Questions and Answers on a Nanobody for a WYL Domain-Containing Protein

The target is a WYL domain-containing protein from Paenibacillaceae, and the sequence shown may be one domain of it.

Target sequence: MSKKKIAEQLGKQEESINLVVELGPKAIAQFKKYHPLKMTISYTNPYQTTAILKTFLNVHHPDELTEITNWLLFLGADIKVREIPKEVVEELQDRVEVLGNK

The binder is a nanobody, numbered here sequentially along the chain. Starting sequence: QVQLQESGGGLVAAGGSLRLSCAASGNISSILAMGWYRQAPGKERELVASINLGGRTNYADSVKGRFTISRDNAKNTVYLAMASLKPEDTAVYYCAAATYFTLASLNSLGGDFDYWGQGTQVTVSS

Here is the predicted structure of the unmutated complex.
């Protein structure tokens, strides 16, 4: 990766959170047991029943796109997606549509 | 905070066409889907059409083939092009926006809309 391309990606990561997900209690429990990327959550109340995940997702990296999509499906209905790249939305809809039509 | 302003409503003859516009302002980066609902007198509000961030559209069966939803991301505006209008399409049309979704609402018509416009009247005369 060229020095110019590395700098562009680092600048993009530093300036652009593009995935924001609210987690309910079941999703928090699943996050604590397993999550595929270096991600952290911030609790929104002292009882730790809700949390927020904010991260940068490199949508041009197909493995990250697939891994995030699979992880969101794994968390299921106990999440609210607040911000998400359109590429992930498209992939989620395709997978949910296929599953619902079977 | 998201604010929605509809325009383009009015009186039109049956068989005619009309184009509604809905401009979004405020925290527009939080909008994940937009749509149109309508409510005729004595009836419940119903989803007419929706479009999500990825561009996927959904339509009520009663308007398929006659209405088209589209979005201009540069103007933060969603449109409803209505053709072959019938007196049954007479209603107040509401723009709506969703600032979140769940996986359960992802494939439903419109999801969990949490912001609404004031509405615009469409009257189709016979």
């Amino acid at each position: 990766m060229s020095k110019k391309k590395i700098a562009e990606q680092l600048g993009k990561q530093e300036e652009s959170i593009n995935l924001v997900v609210e987690l309910g209690p079941k999703a928090i429990a699943q996050f604590k047991k397993y999550h595929p990327l270096k991600m952290t959550i911030s609790y929104t109340n002292p009882y730790q029943t809700t949390a927020i995940l904010k991260t940068f997702l490199n949508v041009h990296h197909p493995d990250e796109l697939t891994e995030i999509t699979n992880w969101l499906l794994f968390l299921g209905a106990d999440i609210k997606v607040r911000e998400i790249p359109k590429e992930v939305v498209e992939e989620l809809q395709d997978r949910v549509e296929v599953l619902g039509n079977k | 905070q998201v604010q929605l302003q509809e325009s383009g409503g009015g009186l039109v003859a049956a068989g005619g066409s009309l184009r509604l516009s809905c401009a979004a302002s405020g925290n527009i980066s939080s909008i994940l889907a937009m749509g149109w609902y309508r409510q005729a007198p004595g009836k419940e509000r119903e989803l007419v059409a929706s479009i999500n961030l990825g561009g996927r559209t959904n339509y009520a069966d009663s308007v398929k083939g006659r209405f088209t939803i589209s979005r201009d991301n540069a103007k933060n505006t969603v449109y409803l092009a209505m053709a072959s209008l019938k007196p049954e399409d007479t209603a107040v049309y509401y723009c709506a926006a969703a600032t979140y979704f769940t996986l359960a609402s992802l494939n439903s018509l419109g999801g969990d809309f949490d912001y609404w416009g004031q509405g615009t009247q469409v009257t189709v005369s016979s």

Every structure and every outcome below is computed, not measured, so read each statement about binding as a prediction drawn from modelled complexes.

Would you expect Ile28 to Val to loosen this binder's hold on the target? Ile28 sits in the binder's first loop, CDR1, and has no steady contact with the target.

No, the predicted hold is about unchanged, and the starting design stays the current lead. Val28 has no steady contact either. The likely reason is that the substitution swaps one greasy, branched side chain for a slightly smaller one, at a position away from the interface.

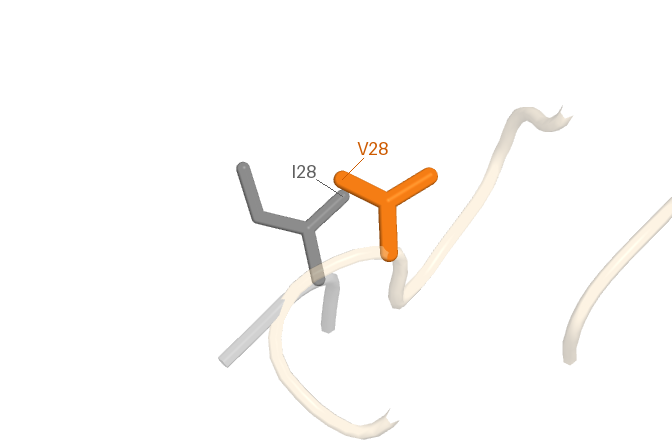
Close-up of Ile28 to Val, with the old side chain in gray and the new one in orange; target residues are blue where drawn, but none is close enough here. Throughout, dashed lines are the polar contacts of just the one model drawn; the text follows the consensus of the predictions, so the two can differ.

Assess whether the variant with Leu106 to Asp and Asn107 to Gly is likely to gain or lose affinity for the target. Both positions are in CDR3, the long third loop. Leu106 lies against the target's Leu92 and Gln93, while Asn107 makes only light contact with Gln93, Val96 and Glu97.

Likely to gain affinity, by the prediction, so both substitutions are carried forward. Asp106 now only grazes the target's Val96 and Leu99, and Gly107 lightly meets Leu73, Leu92 and Val96. Nearby, the binder's Leu103 moves its packing from Leu73 and Gly76 to Leu72. On balance the contacts do not explain the gain, since a greasy contact is given up, and the two changes cannot be told apart.

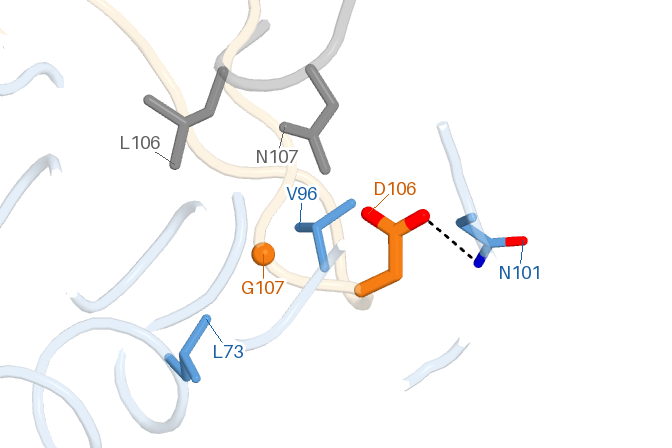
Close-up of Leu106 to Asp and Asn107 to Gly, with the old binder laid onto the new pose and the target's Leu73, Val96 and Asn101 drawn.

May I ask you to tell me whether the variant with Arg56 to His and Phe101 to Met binds the target less or more avidly than the current lead? Arg56, in CDR2, rests on the target's Gln93 and Glu97 and forms a salt bridge with Glu97. Phe101, in CDR3, packs against Val81, Ile84 and Val89, and its backbone hydrogen-bonds to the backbone of Val81.

Less avidly, according to the prediction, and neither substitution is kept. His56 still lies on Gln93 but has no salt bridge. Met101 keeps the backbone hydrogen bond, yet its side chain no longer packs steadily on the three greasy residues. Losing a charge pair and an aromatic contact together probably accounts for the drop, though their shares are unknown.

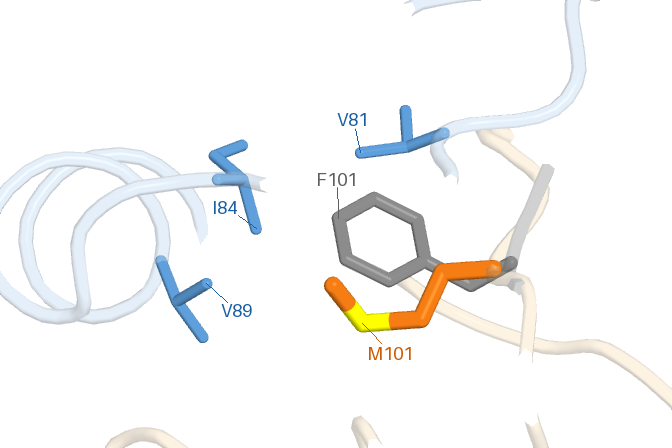
Close-up of Phe101 to Met, with the target's Val81, Ile84 and Val89 drawn.

What verdict would you give Gly54 to Ser together with Phe101 to His for binding the target? Gly54, in CDR2, lightly touches the target's Val89, Glu90 and Gln93. Phe101 is as before, packed against Val81, Ile84 and Val89 and joined to Val81 through the backbone.

Unfavourable: predicted binding goes down by a large margin, and the current lead stands. The model does not settle on a reliable placement for this variant, so there are no new contacts to read. One plausible reason is that His, more polar than Phe, suits a greasy patch poorly, but Ser54 arrived at the same time and its part is not isolated.

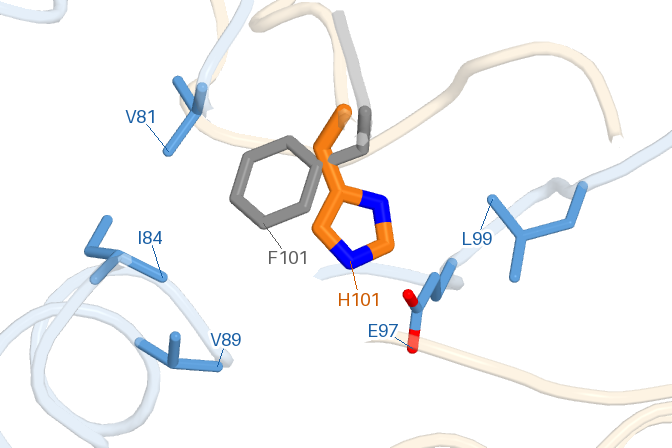
Close-up of Phe101 to His, with the target's Val81, Ile84, Val89, Glu97 and Leu99 drawn.

Is it true that Gly54 to Pro would leave binding to the target unaffected? The glycine has no side chain and makes only light contact with the target's Val89, Glu90 and Gln93.

No, binding would rise, in the model's estimate, and Pro54 joins the current lead. The proline ring now packs on Val89 and Glu90. Elsewhere on the binder, Arg56 gains a salt bridge with the target's Asp94, and Ser108 comes to rest on Val96. Because this substitution was made alone, the gain belongs to it, and the likeliest source is the added nonpolar surface against the target's helix.

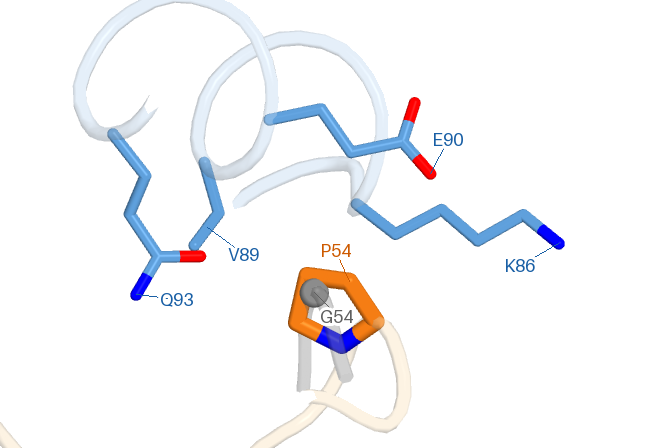
Close-up of Gly54 to Pro, with the target's Lys86, Val89, Glu90 and Gln93 drawn.

Would you expect Pro54 to Ala, combined with Asp106 to Leu, to loosen this binder's hold on the target? Pro54 packs on the target's Val89 and Glu90. Asp106 only skims Val96 and Leu99, and the second substitution restores the leucine of the starting design.

Yes, the predicted hold loosens, and the current lead keeps Pro54 and Asp106. Ala54 still reaches Val89 but not Glu90. Leu106 packs on Leu92 and Gln93 again, while Leu103 returns to Leu73 and Gly76 and leaves Leu72 and Ile79. Ser108 also comes away from Val96. The smaller side chain at 54 may cost some contact, but the pair does not show which substitution matters more.

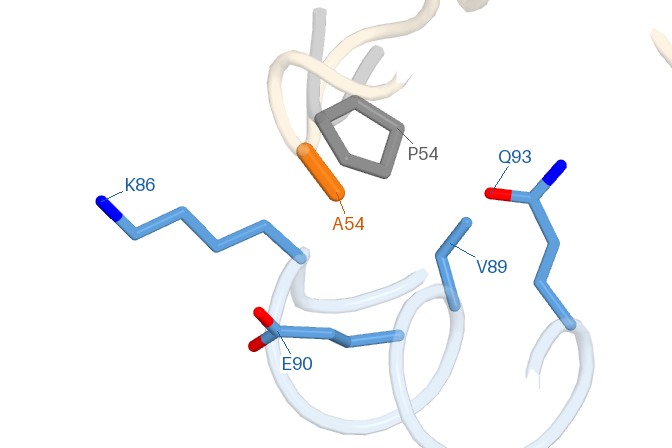
Close-up of Pro54 to Ala, with the target's Lys86, Val89, Glu90 and Gln93 drawn.

Assess whether the variant with Pro54 to Ala and Gly55 to Asp is likely to gain or lose affinity for the target. Pro54 again packs on the target's Val89 and Glu90, and its neighbour Gly55 makes no steady contact.

Likely to gain affinity, as predicted, so Ala54 and Asp55 both enter the current lead. Ala54 packs on Val89 alone, and Asp55 has no steady contact of its own. The binder's Leu53, however, now packs on Val89 as well. That extra greasy contact may be what helps, though the pair cannot say which substitution brings it about.

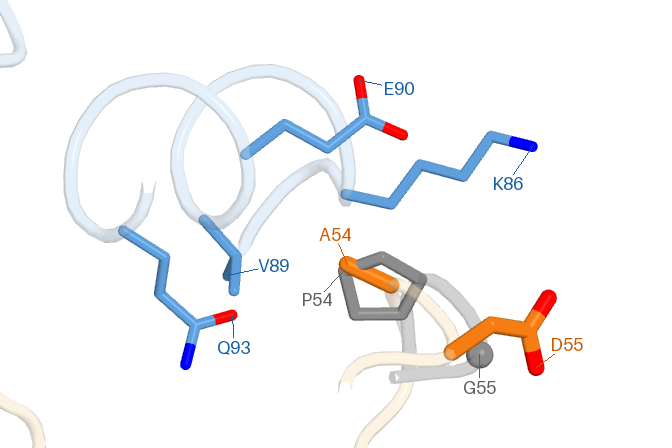
Close-up of Pro54 to Ala and Gly55 to Asp, with the target's Lys86, Val89, Glu90 and Gln93 drawn.

May I ask you to tell me whether the variant with Gly110 to Val and Phe113 to Tyr binds the target less or more avidly than the current lead? Both residues are in the later part of CDR3, and neither has a steady contact with the target.

Less avidly, the prediction says, and the current lead is unchanged. Val110 and Tyr113 do not touch the target steadily either, but their neighbours shift. Leu109 trades Gln93 for Val89 and Leu92, and Phe101 loses its packing on Val81 and Val89. A reasonable inference is that a bulkier residue in place of glycine disturbs the loop, although this pair alone cannot confirm it.

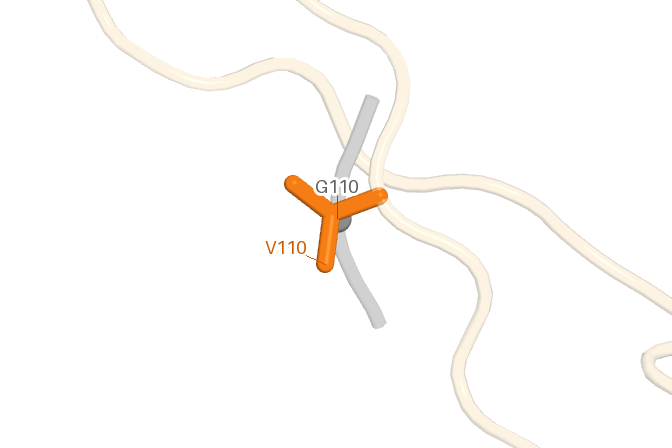
Close-up of Gly110 to Val, with no target residue close enough to be drawn.

What verdict would you give Gly110 to Val on its own for binding the target? The glycine has no steady contact with the target, and Phe113 stays in place this time.

Unfavourable: predicted binding goes down, and by a large margin, so Gly110 remains. Val110 itself touches nothing steadily. Once more Leu109 picks up Val89 and Leu92 while Phe101 loses Val81 and Val89. With a single substitution, the harm can be assigned to position 110, probably because a branched side chain limits the shapes this loop can take.

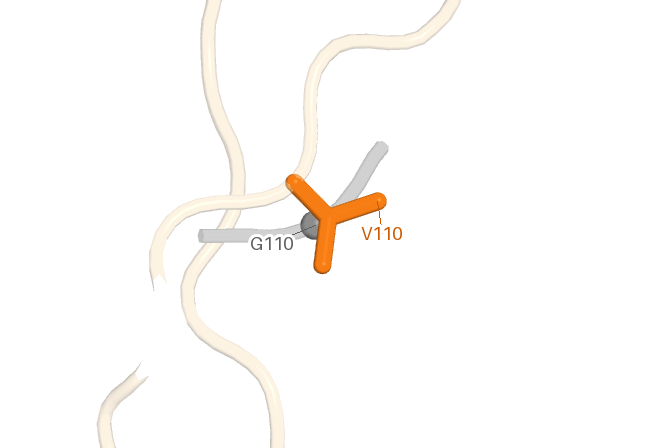
Close-up of Gly110 to Val as a single substitution, with no target residue close enough to be drawn.

Is it true that Ile28 to Val together with Phe113 to Tyr would leave binding to the target unaffected? Ile28 in CDR1 and Phe113 in CDR3 both lack steady contacts with the target.

Yes, essentially unaffected, as far as the prediction can tell, and neither substitution is adopted. Val28 and Tyr113 also make no steady contact. Both changes are modest, one trimming a greasy side chain and the other adding a hydroxyl to an aromatic ring, and both fall away from the interface.

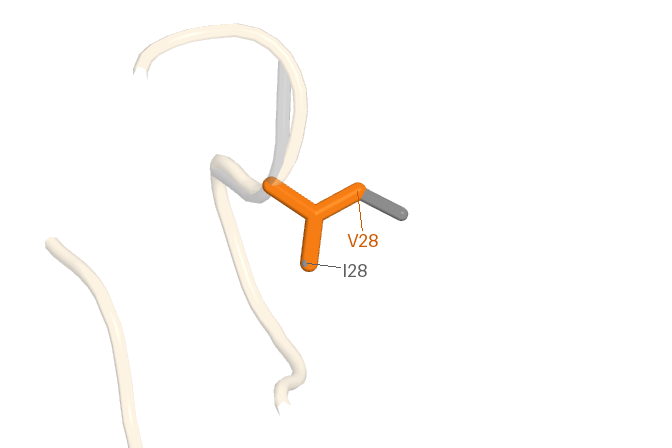
Close-up of Ile28 to Val, with no target residue close enough to be drawn.

Would you expect Leu53 to Gly with Arg56 to Ser to loosen this binder's hold on the target? Both are in CDR2. Leu53 packs on the target's Lys86 and Val89, while Arg56 rests on Gln93 and forms a salt bridge with Asp94.

Yes, the predicted hold loosens greatly, and the current lead keeps both residues. The model finds no dependable placement for the variant. Glycine offers no side chain to pack, and serine is short and uncharged, so a greasy contact and a charge pair are probably both lost. How much each one matters is not separated.

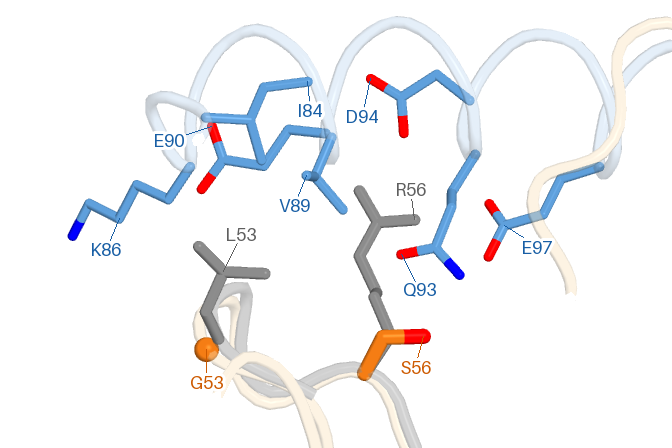
Close-up of Arg56 to Ser and Leu53 to Gly, with the variant laid onto the earlier design's pose and the target's Ile84, Lys86, Val89, Glu90, Gln93, Asp94 and Glu97 drawn.

Assess whether the variant with Leu32 to Glu and Tyr100 to Trp is likely to gain or lose affinity for the target. Leu32, in CDR1, packs on the target's Arg82. Tyr100, in CDR3, packs on Lys80 and Arg82.

Likely to lose affinity, with a large predicted drop, and the current lead stays as it is. No trustworthy pose emerges, so the contacts cannot explain the result. Glutamate could in principle pair with a positively charged arginine, but any such benefit does not rescue this variant. Whether Glu32 or the bulkier Trp100 does the damage is unknown.

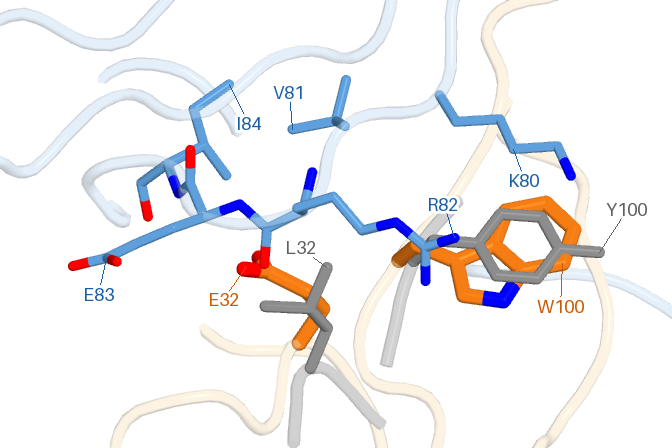
Close-up of Tyr100 to Trp and Leu32 to Glu, with the target's Lys80, Val81, Arg82, Glu83 and Ile84 drawn.

May I ask you to tell me whether the Asp112 to Asn variant binds the target less or more avidly than the current lead? Asp112 lies late in CDR3, without a steady contact with the target.

Less avidly, by the prediction, and Asp112 is retained. Asn112 makes no steady contact, yet Leu109 gains Val89 and Phe101 loses its packing on Val81 and Val89. The two side chains are close in size, so the lost negative charge is the likelier cause, perhaps by altering how the loop holds itself.

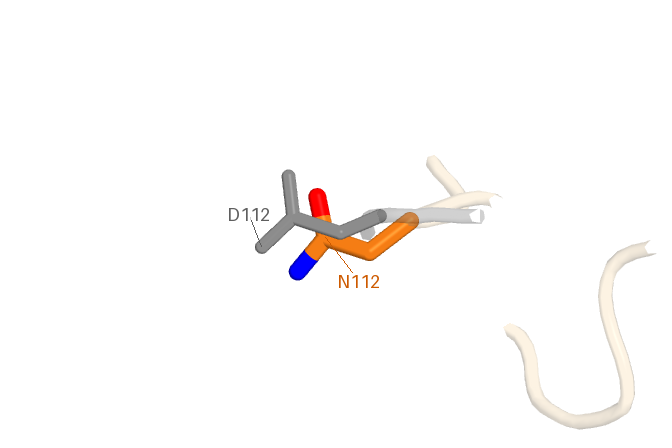
Close-up of Asp112 to Asn, with no target residue close enough to be drawn.

What verdict would you give Ser30 to Thr plus Phe101 to Leu for binding the target? Ser30, in CDR1, lightly touches the target's Arg82. Phe101 packs on Val81, Ile84 and Val89, with its backbone hydrogen-bonded to that of Val81.

Unfavourable: predicted binding goes down, and neither substitution is carried forward. Thr30 has no steady contact. Leu101 keeps the backbone hydrogen bond but not the side-chain packing. Leu103 also leaves Leu72, and Leu109 exchanges Gln93 for Leu92. Leucine is greasy but lacks an aromatic ring, which may be why it does not replace Phe here, with the caveat that Thr30 came along.

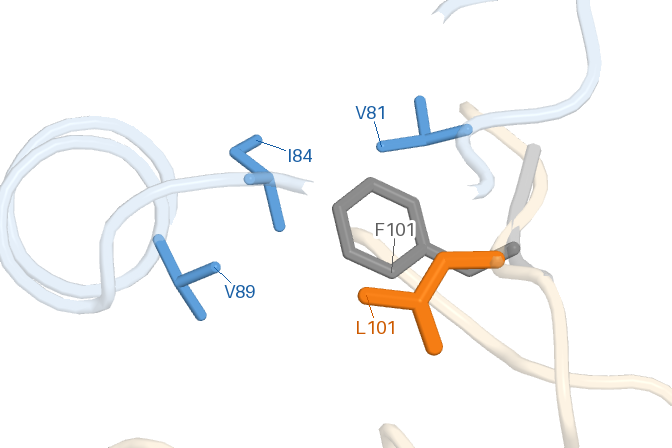
Close-up of Phe101 to Leu, with the target's Val81, Ile84 and Val89 drawn.

Is it true that Gly111 to Pro would leave binding to the target unaffected? Gly111 is another CDR3 residue with no steady contact.

No, binding would drop, the model predicts, and Gly111 stays. Pro111 does not touch the target steadily. Leu109 gains Val89 and Leu92, while Phe101 loses Val81 and Val89 and Leu103 loses Leu92. Proline is far more rigid than glycine, so the loop probably can no longer hold its earlier shape.

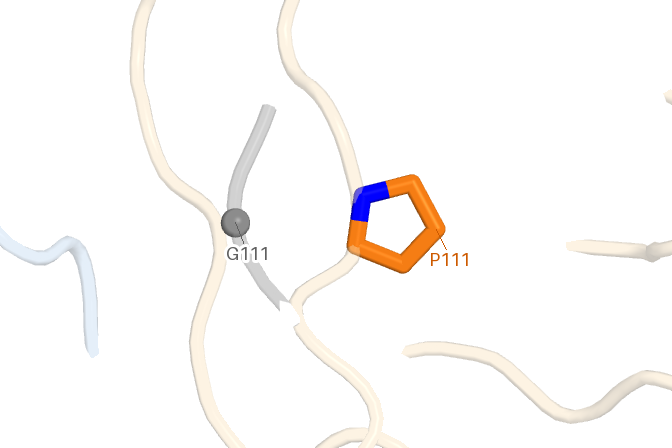
Close-up of Gly111 to Pro, with the old binder laid onto the new pose and no target residue close enough to be drawn.

Would you expect Phe113 to Tyr, made alone, to loosen this binder's hold on the target? Phe113 has no steady contact with the target.

No, the predicted hold is about unchanged, and the current lead keeps Phe113. Tyr113 has no steady contact either, so the added hydroxyl probably has little to act on at the interface.

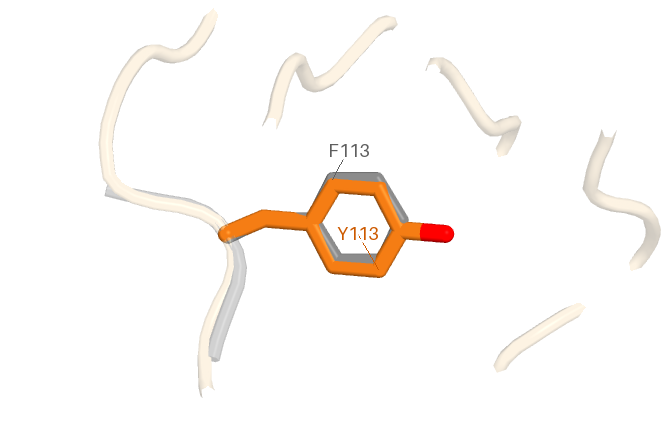
Close-up of Phe113 to Tyr, with no target residue close enough to be drawn.

Which design is the overall best, then? It is the one carrying Ala54, Asp55, Asp106 and Gly107, and it is predicted to bind far better than the starting design.

Final sequence: QVQLQESGGGLVAAGGSLRLSCAASGNISSILAMGWYRQAPGKERELVASINLADRTNYADSVKGRFTISRDNAKNTVYLAMASLKPEDTAVYYCAAATYFTLASDGSLGGDFDYWGQGTQVTVSS

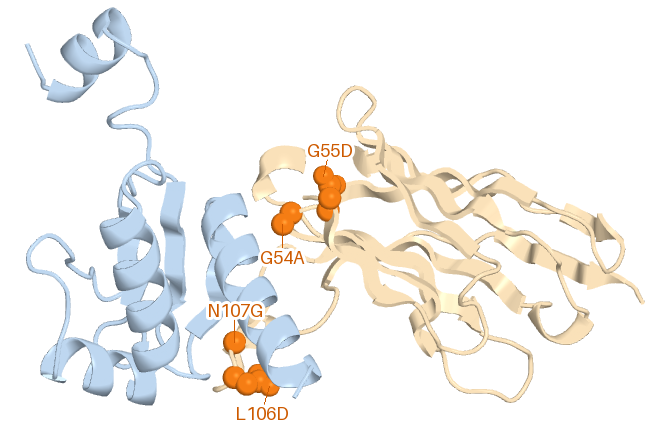
The whole final complex, with the target in pale blue, the binder in pale orange, and the side chains that differ from the start shown as orange spheres.

What does this target want from a binder? The predictions favor a greasy, aromatic residue at 101, set against the target's Val81, Ile84 and Val89. Met, His and Leu all accompany losses there, though always beside a second substitution. In CDR2, they favor Leu53 on Lys86 and Val89, and a long, positively charged Arg56 near Gln93 and the acidic Asp94. Replacements at these two positions also fared poorly, but never singly. Position 54 favors a small nonpolar residue on Val89: Pro helps by itself, and Ala helps alongside Asp55.

Leu32 and Tyr100, against Lys80 and Arg82, are best left alone, since changing both together costs a great deal. At 106, Asp with Gly107 accompanies a gain, and restoring Leu accompanies a loss, so more greasy contact is not always better.

Finally, the predictions favor protecting residues that never touch the target. Gly110, Gly111 and Asp112 each matter when changed alone, and each change costs Phe101 its packing on Val81 and Val89. Val at 28 and Tyr at 113, by contrast, look neutral, so they offer little to gain.